The target is a sigma 54-interacting transcriptional regulator from Enterobacteriaceae, possibly a single domain of the full protein. The binder is a 123-residue nanobody, numbered sequentially along its chain rather than by an antibody scheme.

Target sequence: LNVLISGETGTGKELVAKAIHEASPRAVNPLVYLNCAALPESVAESELFGHVKGAVTGAISNRSGKFEMADNGTLFLDEIGELSLALQAKLLRVLQYGDIQRVGDDRSLRVDVRVLAAT

Starting nanobody sequence: QVQLVESGGGLVQAGGSLRLSCAASESISSFFSMGWFRQAPGPEREFVATISIDDGITYYRNSVKGRFTISRDNAKNTVYLQMNNMKPEDTAVYYCAAGNRRKMKSVDSVDYWGQGTQVTVSS

Predicted starting complex, target first:
């Protein structure tokens, strides 16, 4: 099950996310972190979903995204409200269907990721 | 069409070493993963070792950890499997594999297969 963590800045949300992950059946699998606040949309999209060569400026090779790195594990998305509405919609579809698409690629990939989000 | 060509198979004594090579017909940077599966007598190919092409993270079957090493040479479009301290149970046809998944650890995640090379370990 996916979880929203709410609280004031500096309240230890990362510690809560780590505790949730370590208490879960996924504890032996990766806990992957991304702070959404620090990145422009194209960088954030590529960080989340990866890209194929040539999909964005400077993309000289394929890159896997955070969802793939967190497969079978947990992805902690801090400051999720900082994502653009377009990225939030894309994220919701991923949560509903369990498929991702890399930037610049029409093919879908199946992932099994528990998402912990923080505002 | 993507082609994967294995070489380096053969007969080796137990405790010996072999190095397998897999040459790809296109840049290996066009895949997300490459690696090796094997099939002993029986119905299933099994995961041996794979490498995520973008960051070089490697995955090994538990029974080969510490004995086998996967590596790559991007300039030669080639992936290698160095097999040390070989055991009779390593006897199998070894298949090069490439795929669109970062973590390629099952046959379902493989998009391209080589034709296979026989490896036989004698006691």
């Amino acid at each position: 099950l996916n979880v929203l963590i709410s609280g004031e800045t500096g309240t230890g949300k990362e510690l809560v996310a780590k505790a949730i992950h370590e208490a879960s059946p996924r504890a032996v699998n990766p806990l992957v972190y991304l702070n959404c606040a620090a990145l422009p949309e194209s960088v954030a999209e590529s960080e989340l979903f990866g890209h194929v060569k040539g999909a964005v400026t400077g993309a000289i090779s394929n890159r896997s995204g955070k969802f793939e790195m967190a497969d079978n594990g947990t992805l902690f998305l801090d400051e999720i409200g900082e994502l653009s509405l377009a990225l939030q919609a894309k994220l919701l579809r991923v949560l509903q269907y369990g498929d991702i698409q890399r930037v610049g690629d029409d093919r879908s990939l199946r992932v099994d990721v528990r998402v912990l989000a923080a505002t | 069409q993507v082609q994967l060509v294995e070489s380096g198979g053969g007969l080796v004594q137990a405790g010996g070493s072999l190095r397998l090579s897999c040459a790809a017909s296109e840049s290996i940077s066009s895949f997300f993963s490459m690696g090796w599966f094997r099939q002993a007598p029986g119905p299933e190919r099994e995961f041996v070792a794979t490498i995520s092409i973008d960051d070089g993270i490697t995955y090994y079957r538990n029974s080969v950890k510490g004995r086998f090493t996967i590596s790559r040479d991007n300039a030669k479009n080639t992936v290698y499997l160095q097999m040390n301290n070989m055991k009779p149970e390593d006897t199998a046809v070894y298949y090069c594999a490439a795929g669109n998944r970062r973590k390629m650890k099952s046959v379902d995640s493989v998009d391209y297969w080589g034709q296979g090379t026989q490896v036989t370990v004698s006691s």

The site spans a helical stretch of the target around K66, E68 and M69 and neighbouring loops that include N62 to S64, D71, R102 and R107 to R110. All structures and binding outcomes here are computed; none has been measured.

Trial 1 changes the starting binder from D to N at position 54, R to K at position 101 and R to N at position 102. On the target, D54 packs against R63 and hydrogen-bonds to S64, R101 pairs with D71 and bonds to the R110 backbone, and the third residue rests on S64 and E68. In our computational screen, these mutations are predicted to weaken binding greatly. No reliable complex emerges, and the loss cannot be assigned to one mutation. The starting design remains the running best.

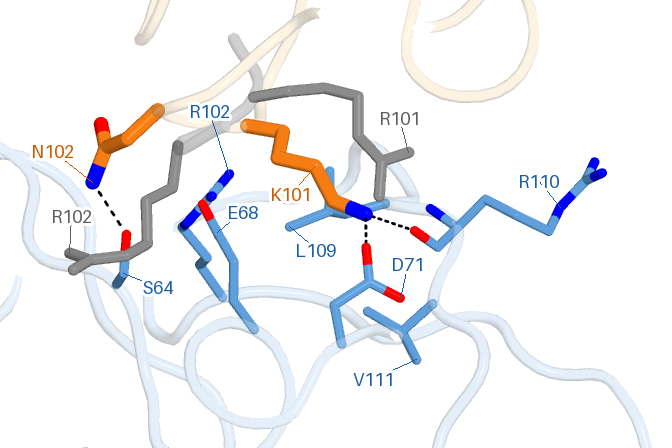
R to K at position 101 and R to N at position 102 near target S64, E68 and D71, with old side chains gray, new ones orange and target residues blue. Each close-up shows one of several predicted models, with close polar atoms joined by dashes; only those that persist from model to model count as bonds in the text.

Trial 2 introduces D to R at position 55, N to F at position 100 and R to Y at position 102. Binder D55 has no stable contact, N100 hydrogen-bonds to target R102 and R107, and binder R102 lies on target S64 and E68. If these mutations are introduced, binding is expected to improve, and all three are carried forward. R55 packs against target R63 and M69 and hydrogen-bonds to S64, despite the nearby positive charges of R63 and K66. F100 keeps a backbone bond to target R102 and lies against R107, while Y102 extends its position's reach to target M69. Added packing around the methionine plausibly helps, although no mutation is tested alone.

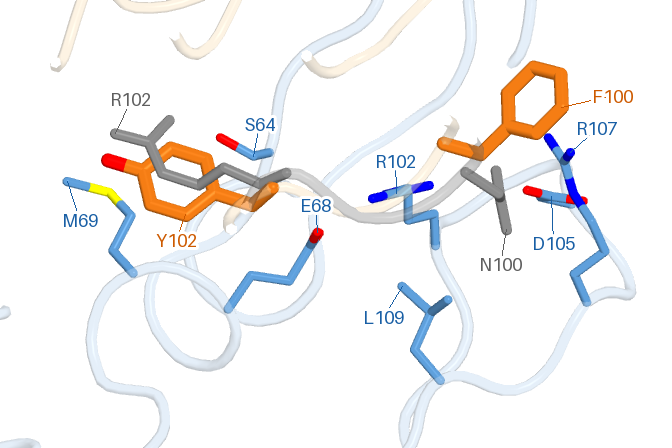
R to Y at position 102 and N to F at position 100, with target E68, M69, R102 and R107.

Trial 3 makes K to R at position 103 and S to D at position 109. Binder K103 bonds to the backbone of target D71, and S109 has no lasting contact. With these mutations, the binder is predicted to grip the target better, and it becomes the running best. R103 keeps the backbone bond, D109 stays off the target, and binder K105 gains a hydrogen bond to target N72. The benefit may be indirect, through the positioning of CDR3.

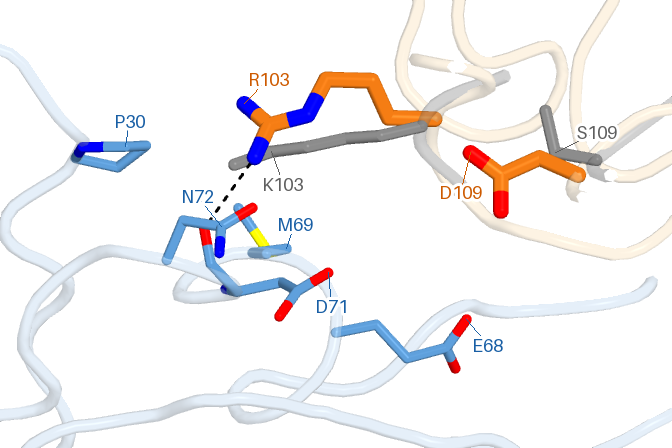
K to R at position 103 and S to D at position 109, with target M69, D71 and N72.

Trial 4 is D to W at position 54, in CDR2, where the aspartate meets target R63 and bonds to both the backbone and side chain of S64. What this mutation produces in the model is much weaker binding, and it is dropped. No dependable pose is found. A bulky indole probably cannot reproduce the close hydrogen bonding of a small carboxylate.

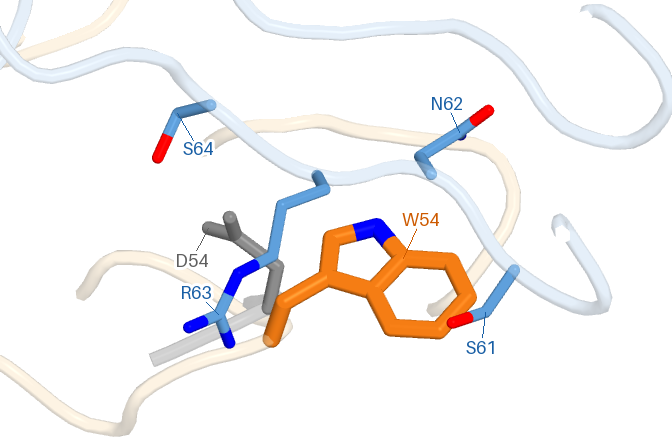
D to W at position 54, overlaid on the earlier design's pose, with target N62, R63 and S64.

Trial 5 is R to W at position 55, replacing a side chain that lies against target R63 and M69 and bonds to S64. The screen predicts a large loss of binding, so R55 stays. The variant has no well-defined placement, even though it removes a positive charge near target R63 and K66. Arginine's flexible reach and hydrogen bonding seem to matter more than that repulsion.

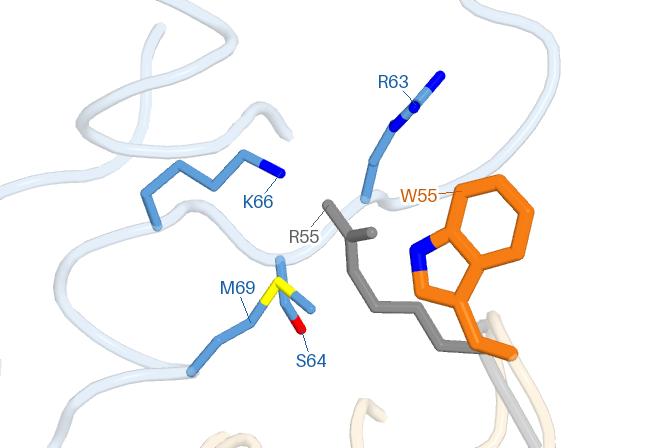
R to W at position 55, with target R63, S64, K66 and M69.

Trial 6 combines F to W at position 32 with R to K at position 55. Binder F32, in CDR1, sits against target N62, S64 and R102, and R55 bridges target R63, S64 and M69. If both are introduced, binding is expected to weaken sharply, and neither is kept. No credible complex forms. The larger ring may crowd its site, or lysine may lack the hydrogen bonding of arginine.

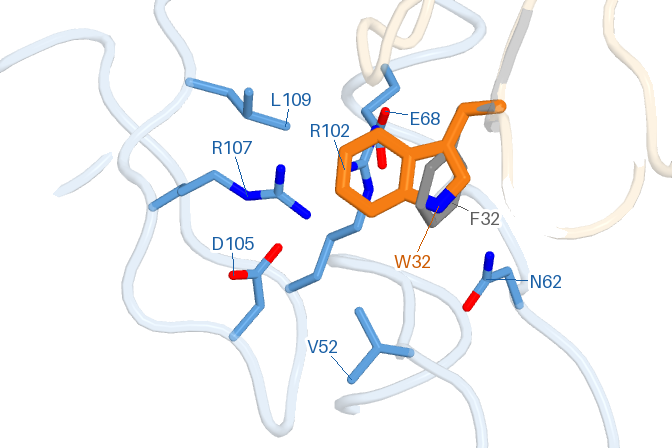
F to W at position 32, overlaid on the earlier design's pose, with target V52, N62 and R102.

Trial 7 makes F to V at position 32, F to L at position 100 and R to W at position 103. On the target, F32 contacts N62, S64 and R102, F100 contacts R102 and R107, and R103 bonds to the D71 backbone. With these mutations, the modelled grip is far worse, and the running best stands. The binder shifts: V32 and L100 both settle on target L109, while W103 meets target P30 and D71 and bonds to the M69 backbone. The two rings may help hold the earlier orientation, though W103 could also drive the move.

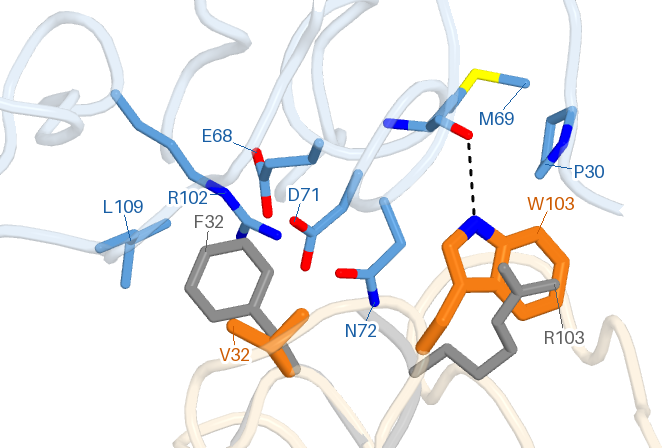
F to V at position 32 and R to W at position 103, with the old binder laid onto the new pose near target P30, D71 and L109.

Trial 8 is Y to L at position 102, where the tyrosine covers target S64, E68 and M69. What this mutation produces is weaker predicted binding, so Y102 is retained. Leucine touches the same residues, and binder F32 and R101 gain some packing, but the bond from binder K105 to target N72 disappears. The broad ring presumably fits this surface better than a branched aliphatic chain.

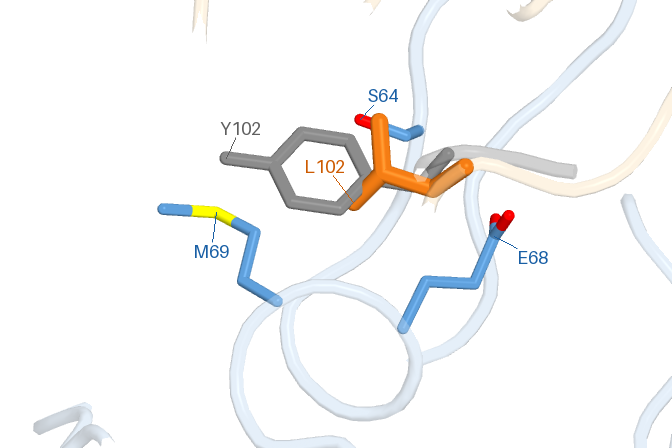
Y to L at position 102, with target S64, E68 and M69.

Trial 9 introduces F to Y at position 100, R to D at position 101 and R to I at position 103. Binder F100 lies on target R107, R101 forms a salt bridge with target D71, and R103 bonds to that aspartate's backbone. In the screen, this set is predicted to weaken binding severely and is discarded. No trustworthy pose remains. Placing a negative charge opposite target D71 is a likely contributor.

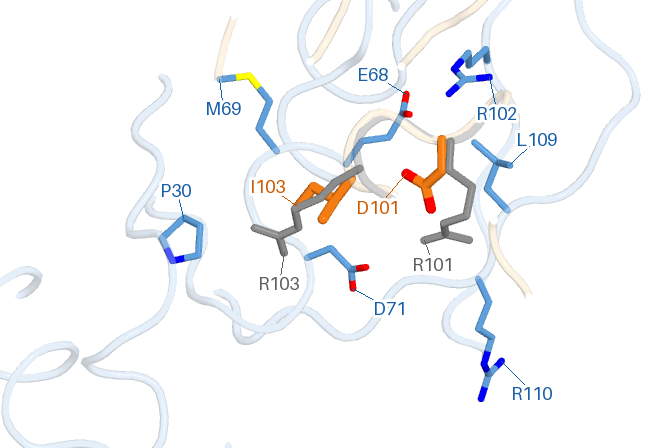
R to D at position 101 and R to I at position 103, overlaid on the earlier design's pose, with target D71 and R110.

Trial 10 pairs F to P at position 31 with R to K at position 55. Binder F31 only grazes target N62, whereas R55 engages target R63, S64 and M69. If this pair is introduced, binding is predicted to fall steeply, and it is set aside. The model cannot place the binder with confidence. Lysine at 55 is shared with trial 6, which casts suspicion on it, but proline could also distort CDR1.

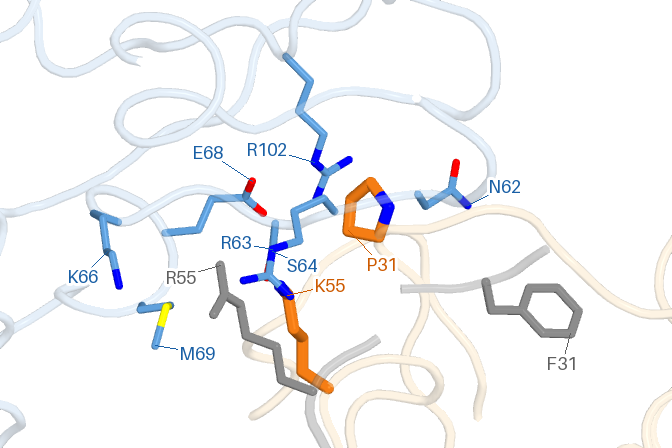
R to K at position 55 and F to P at position 31, overlaid on the earlier design's pose, with target N62, R63, S64 and M69.

Trial 11 makes F to R at position 31, R to E at position 101 and Y to H at position 102. The original residues respectively brush target N62, pair with target D71 and cover target S64, E68 and M69. With these mutations, the binder is expected to grip far less well, and none is adopted. No convincing complex results. As in trial 9, an acid at 101 would face target D71, although the other mutations may contribute.

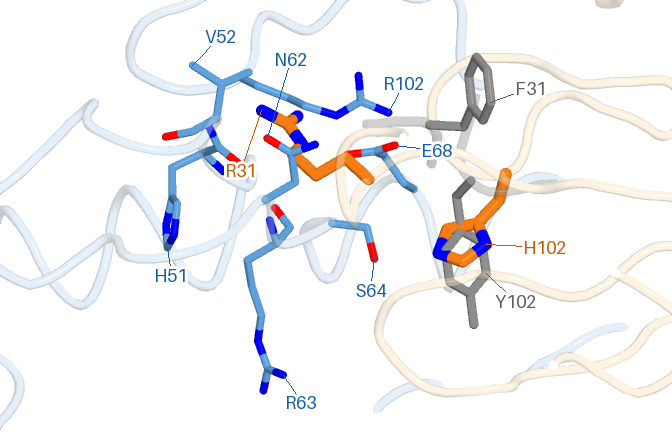
F to R at position 31 and Y to H at position 102, overlaid on the earlier design's pose, with target N62, S64 and E68.

Trial 12 combines F to V at position 100 with R to Q at position 101. Binder F100 contacts target R102 and R107, and R101 holds target D71 and the R110 backbone. What the pair produces is weaker computed binding, leaving the running best unchanged. V100 preserves its position's contacts, but Q101 merely skims target R102, L109 and R110. The missing salt bridge is the most evident explanation, though valine's smaller surface may also matter.

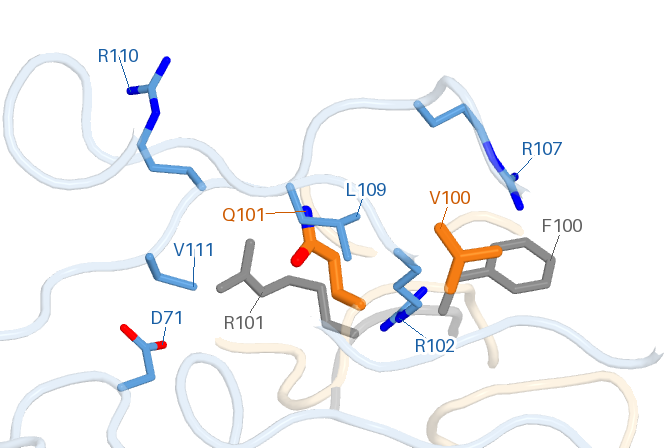
F to V at position 100 and R to Q at position 101, with target D71, R102, R107 and R110.

Trial 13 introduces R to G at position 55, F to N at position 100 and K to D at position 105. On the target, R55 spans R63, S64 and M69, F100 rests on R107, and K105 bonds to N72. The screen predicts much weaker binding, and the set is dropped. No reliable pose is obtained. Glycine removes all side-chain contacts at 55, and binder D105 may be repelled by target D71.

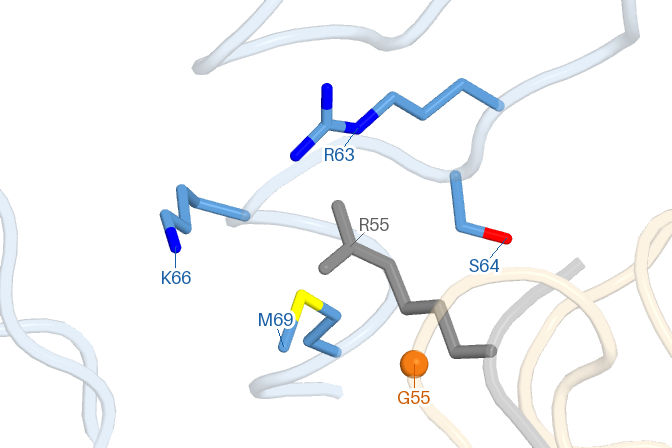
R to G at position 55, with target R63, S64, K66 and M69.

Trial 14 is K to R at position 105, in CDR3, where the lysine hydrogen-bonds to target N72. If this mutation is introduced, binding is predicted to improve, and the variant becomes the running best. R105 forms a salt bridge with target D71 and bonds to its backbone, apparently taking over that bond from binder R103. The guanidinium group's ability to make both interactions probably explains the gain.

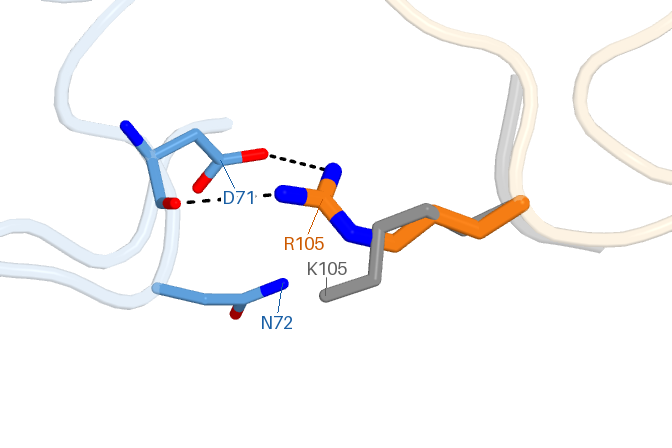
K to R at position 105, with target D71 and N72.

Trial 15 makes S to A at position 33 and I to L at position 53, neither of which has a persistent target contact. With these mutations, the predicted grip is much worse, and both are discarded. The new residues also stay off the target. Binder D54 loses its packing on target S64, and the bond to the target D71 backbone passes from binder R105 to R103. These small changes do not explain so large a loss; the two positions may support the loops' shape.

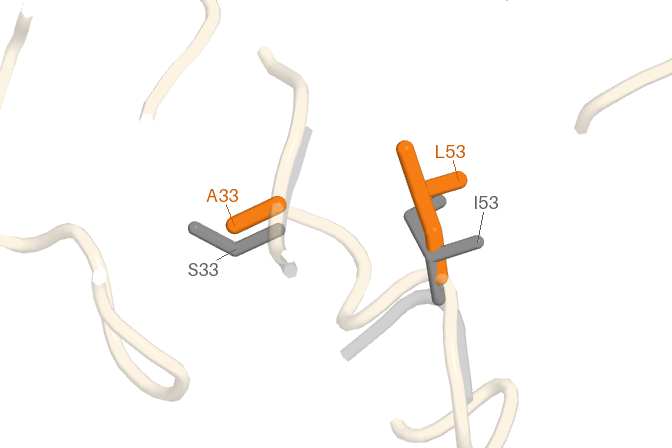
S to A at position 33 and I to L at position 53, with no target residue close enough to draw.

Trial 16 combines F to W at position 32, D to W at position 54 and I to S at position 57. Binder F32 packs against target N62 to S64 and R102, D54 engages target R63 and S64, and I57 lightly touches target M69. What these mutations produce is far weaker modelled binding, and they are not kept. No well-defined complex appears. Tryptophan at 54 was damaging alone in trial 4 and could suffice here.

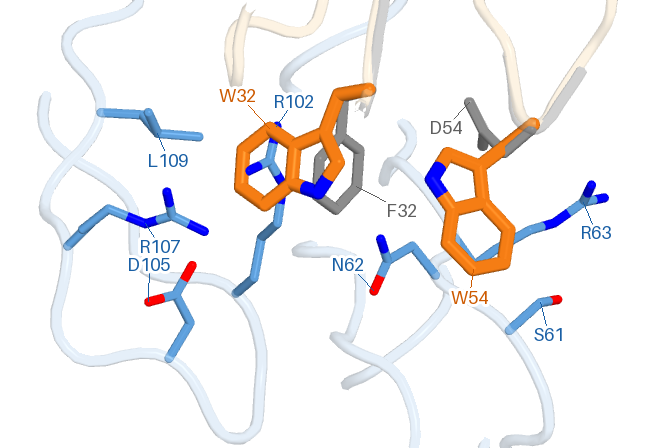
F to W at position 32 and D to W at position 54, overlaid on the earlier design's pose, with target N62, R63 and R102.

Trial 17 introduces I to M at position 57, F to K at position 100 and Y to Q at position 102. On the target, I57 grazes M69, F100 meets R102 and R107, and Y102 covers S64, E68 and M69. In the screen, the set is predicted to weaken binding greatly and is dropped. Neither M57 nor Q102 holds target M69, although Q102 adds a backbone bond to E68, and binder S29 loses its bond to target N62. K100 keeps its position's contacts but brings positive charge beside two target arginines. Both that charge and the lost methionine packing may contribute.

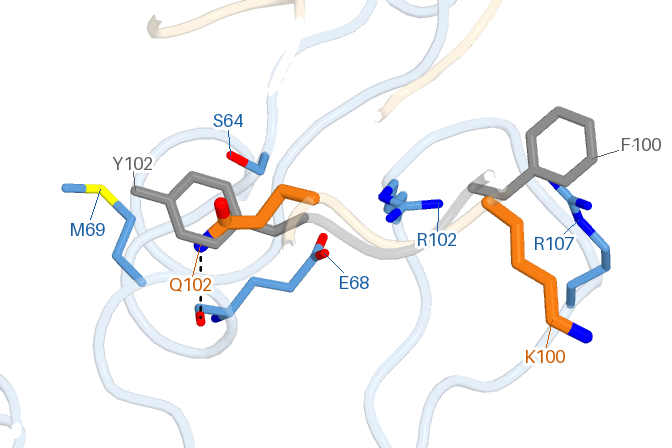
Y to Q at position 102 and F to K at position 100, with target E68, M69, R102 and R107.

The best design overall comes from trial 14 and carries R55, F100, Y102, R103, R105 and D109 in place of the starting residues. It is predicted to bind far better than the start, with moderate confidence in the modelled interface.

Final nanobody sequence: QVQLVESGGGLVQAGGSLRLSCAASESISSFFSMGWFRQAPGPEREFVATISIDRGITYYRNSVKGRFTISRDNAKNTVYLQMNNMKPEDTAVYYCAAGFRYRMRSVDDVDYWGQGTQVTVSS

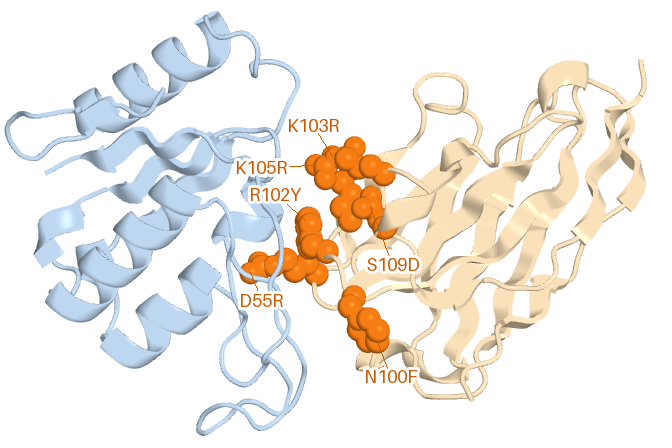
The whole final complex, with the target pale blue, the binder pale orange and side chains differing from the start as orange spheres.

For this target, the predictions favor a binder that hydrogen-bonds to S64, covers M69 and offers positive charge to D71. In CDR2, that means a small polar D at 54 and a long, hydrogen-bonding R at 55. In CDR3, it means R at 101 and 105 facing the target aspartate, and an aromatic Y at 102 over target S64, E68 and M69. Phenylalanines at binder positions 32 and 100 supply packing near target R102 and R107, although neither is tested alone, and the backbone of binder S29 bonds to target N62. The predictions argue against tryptophan at 54 or 55 and leucine at 102. Less directly, from combined mutations, they disfavor acids at 101 or 105, lysine at 55 or 100, tryptophan at 32, and changing binder S33 and I53 together, even though these two lie off the interface.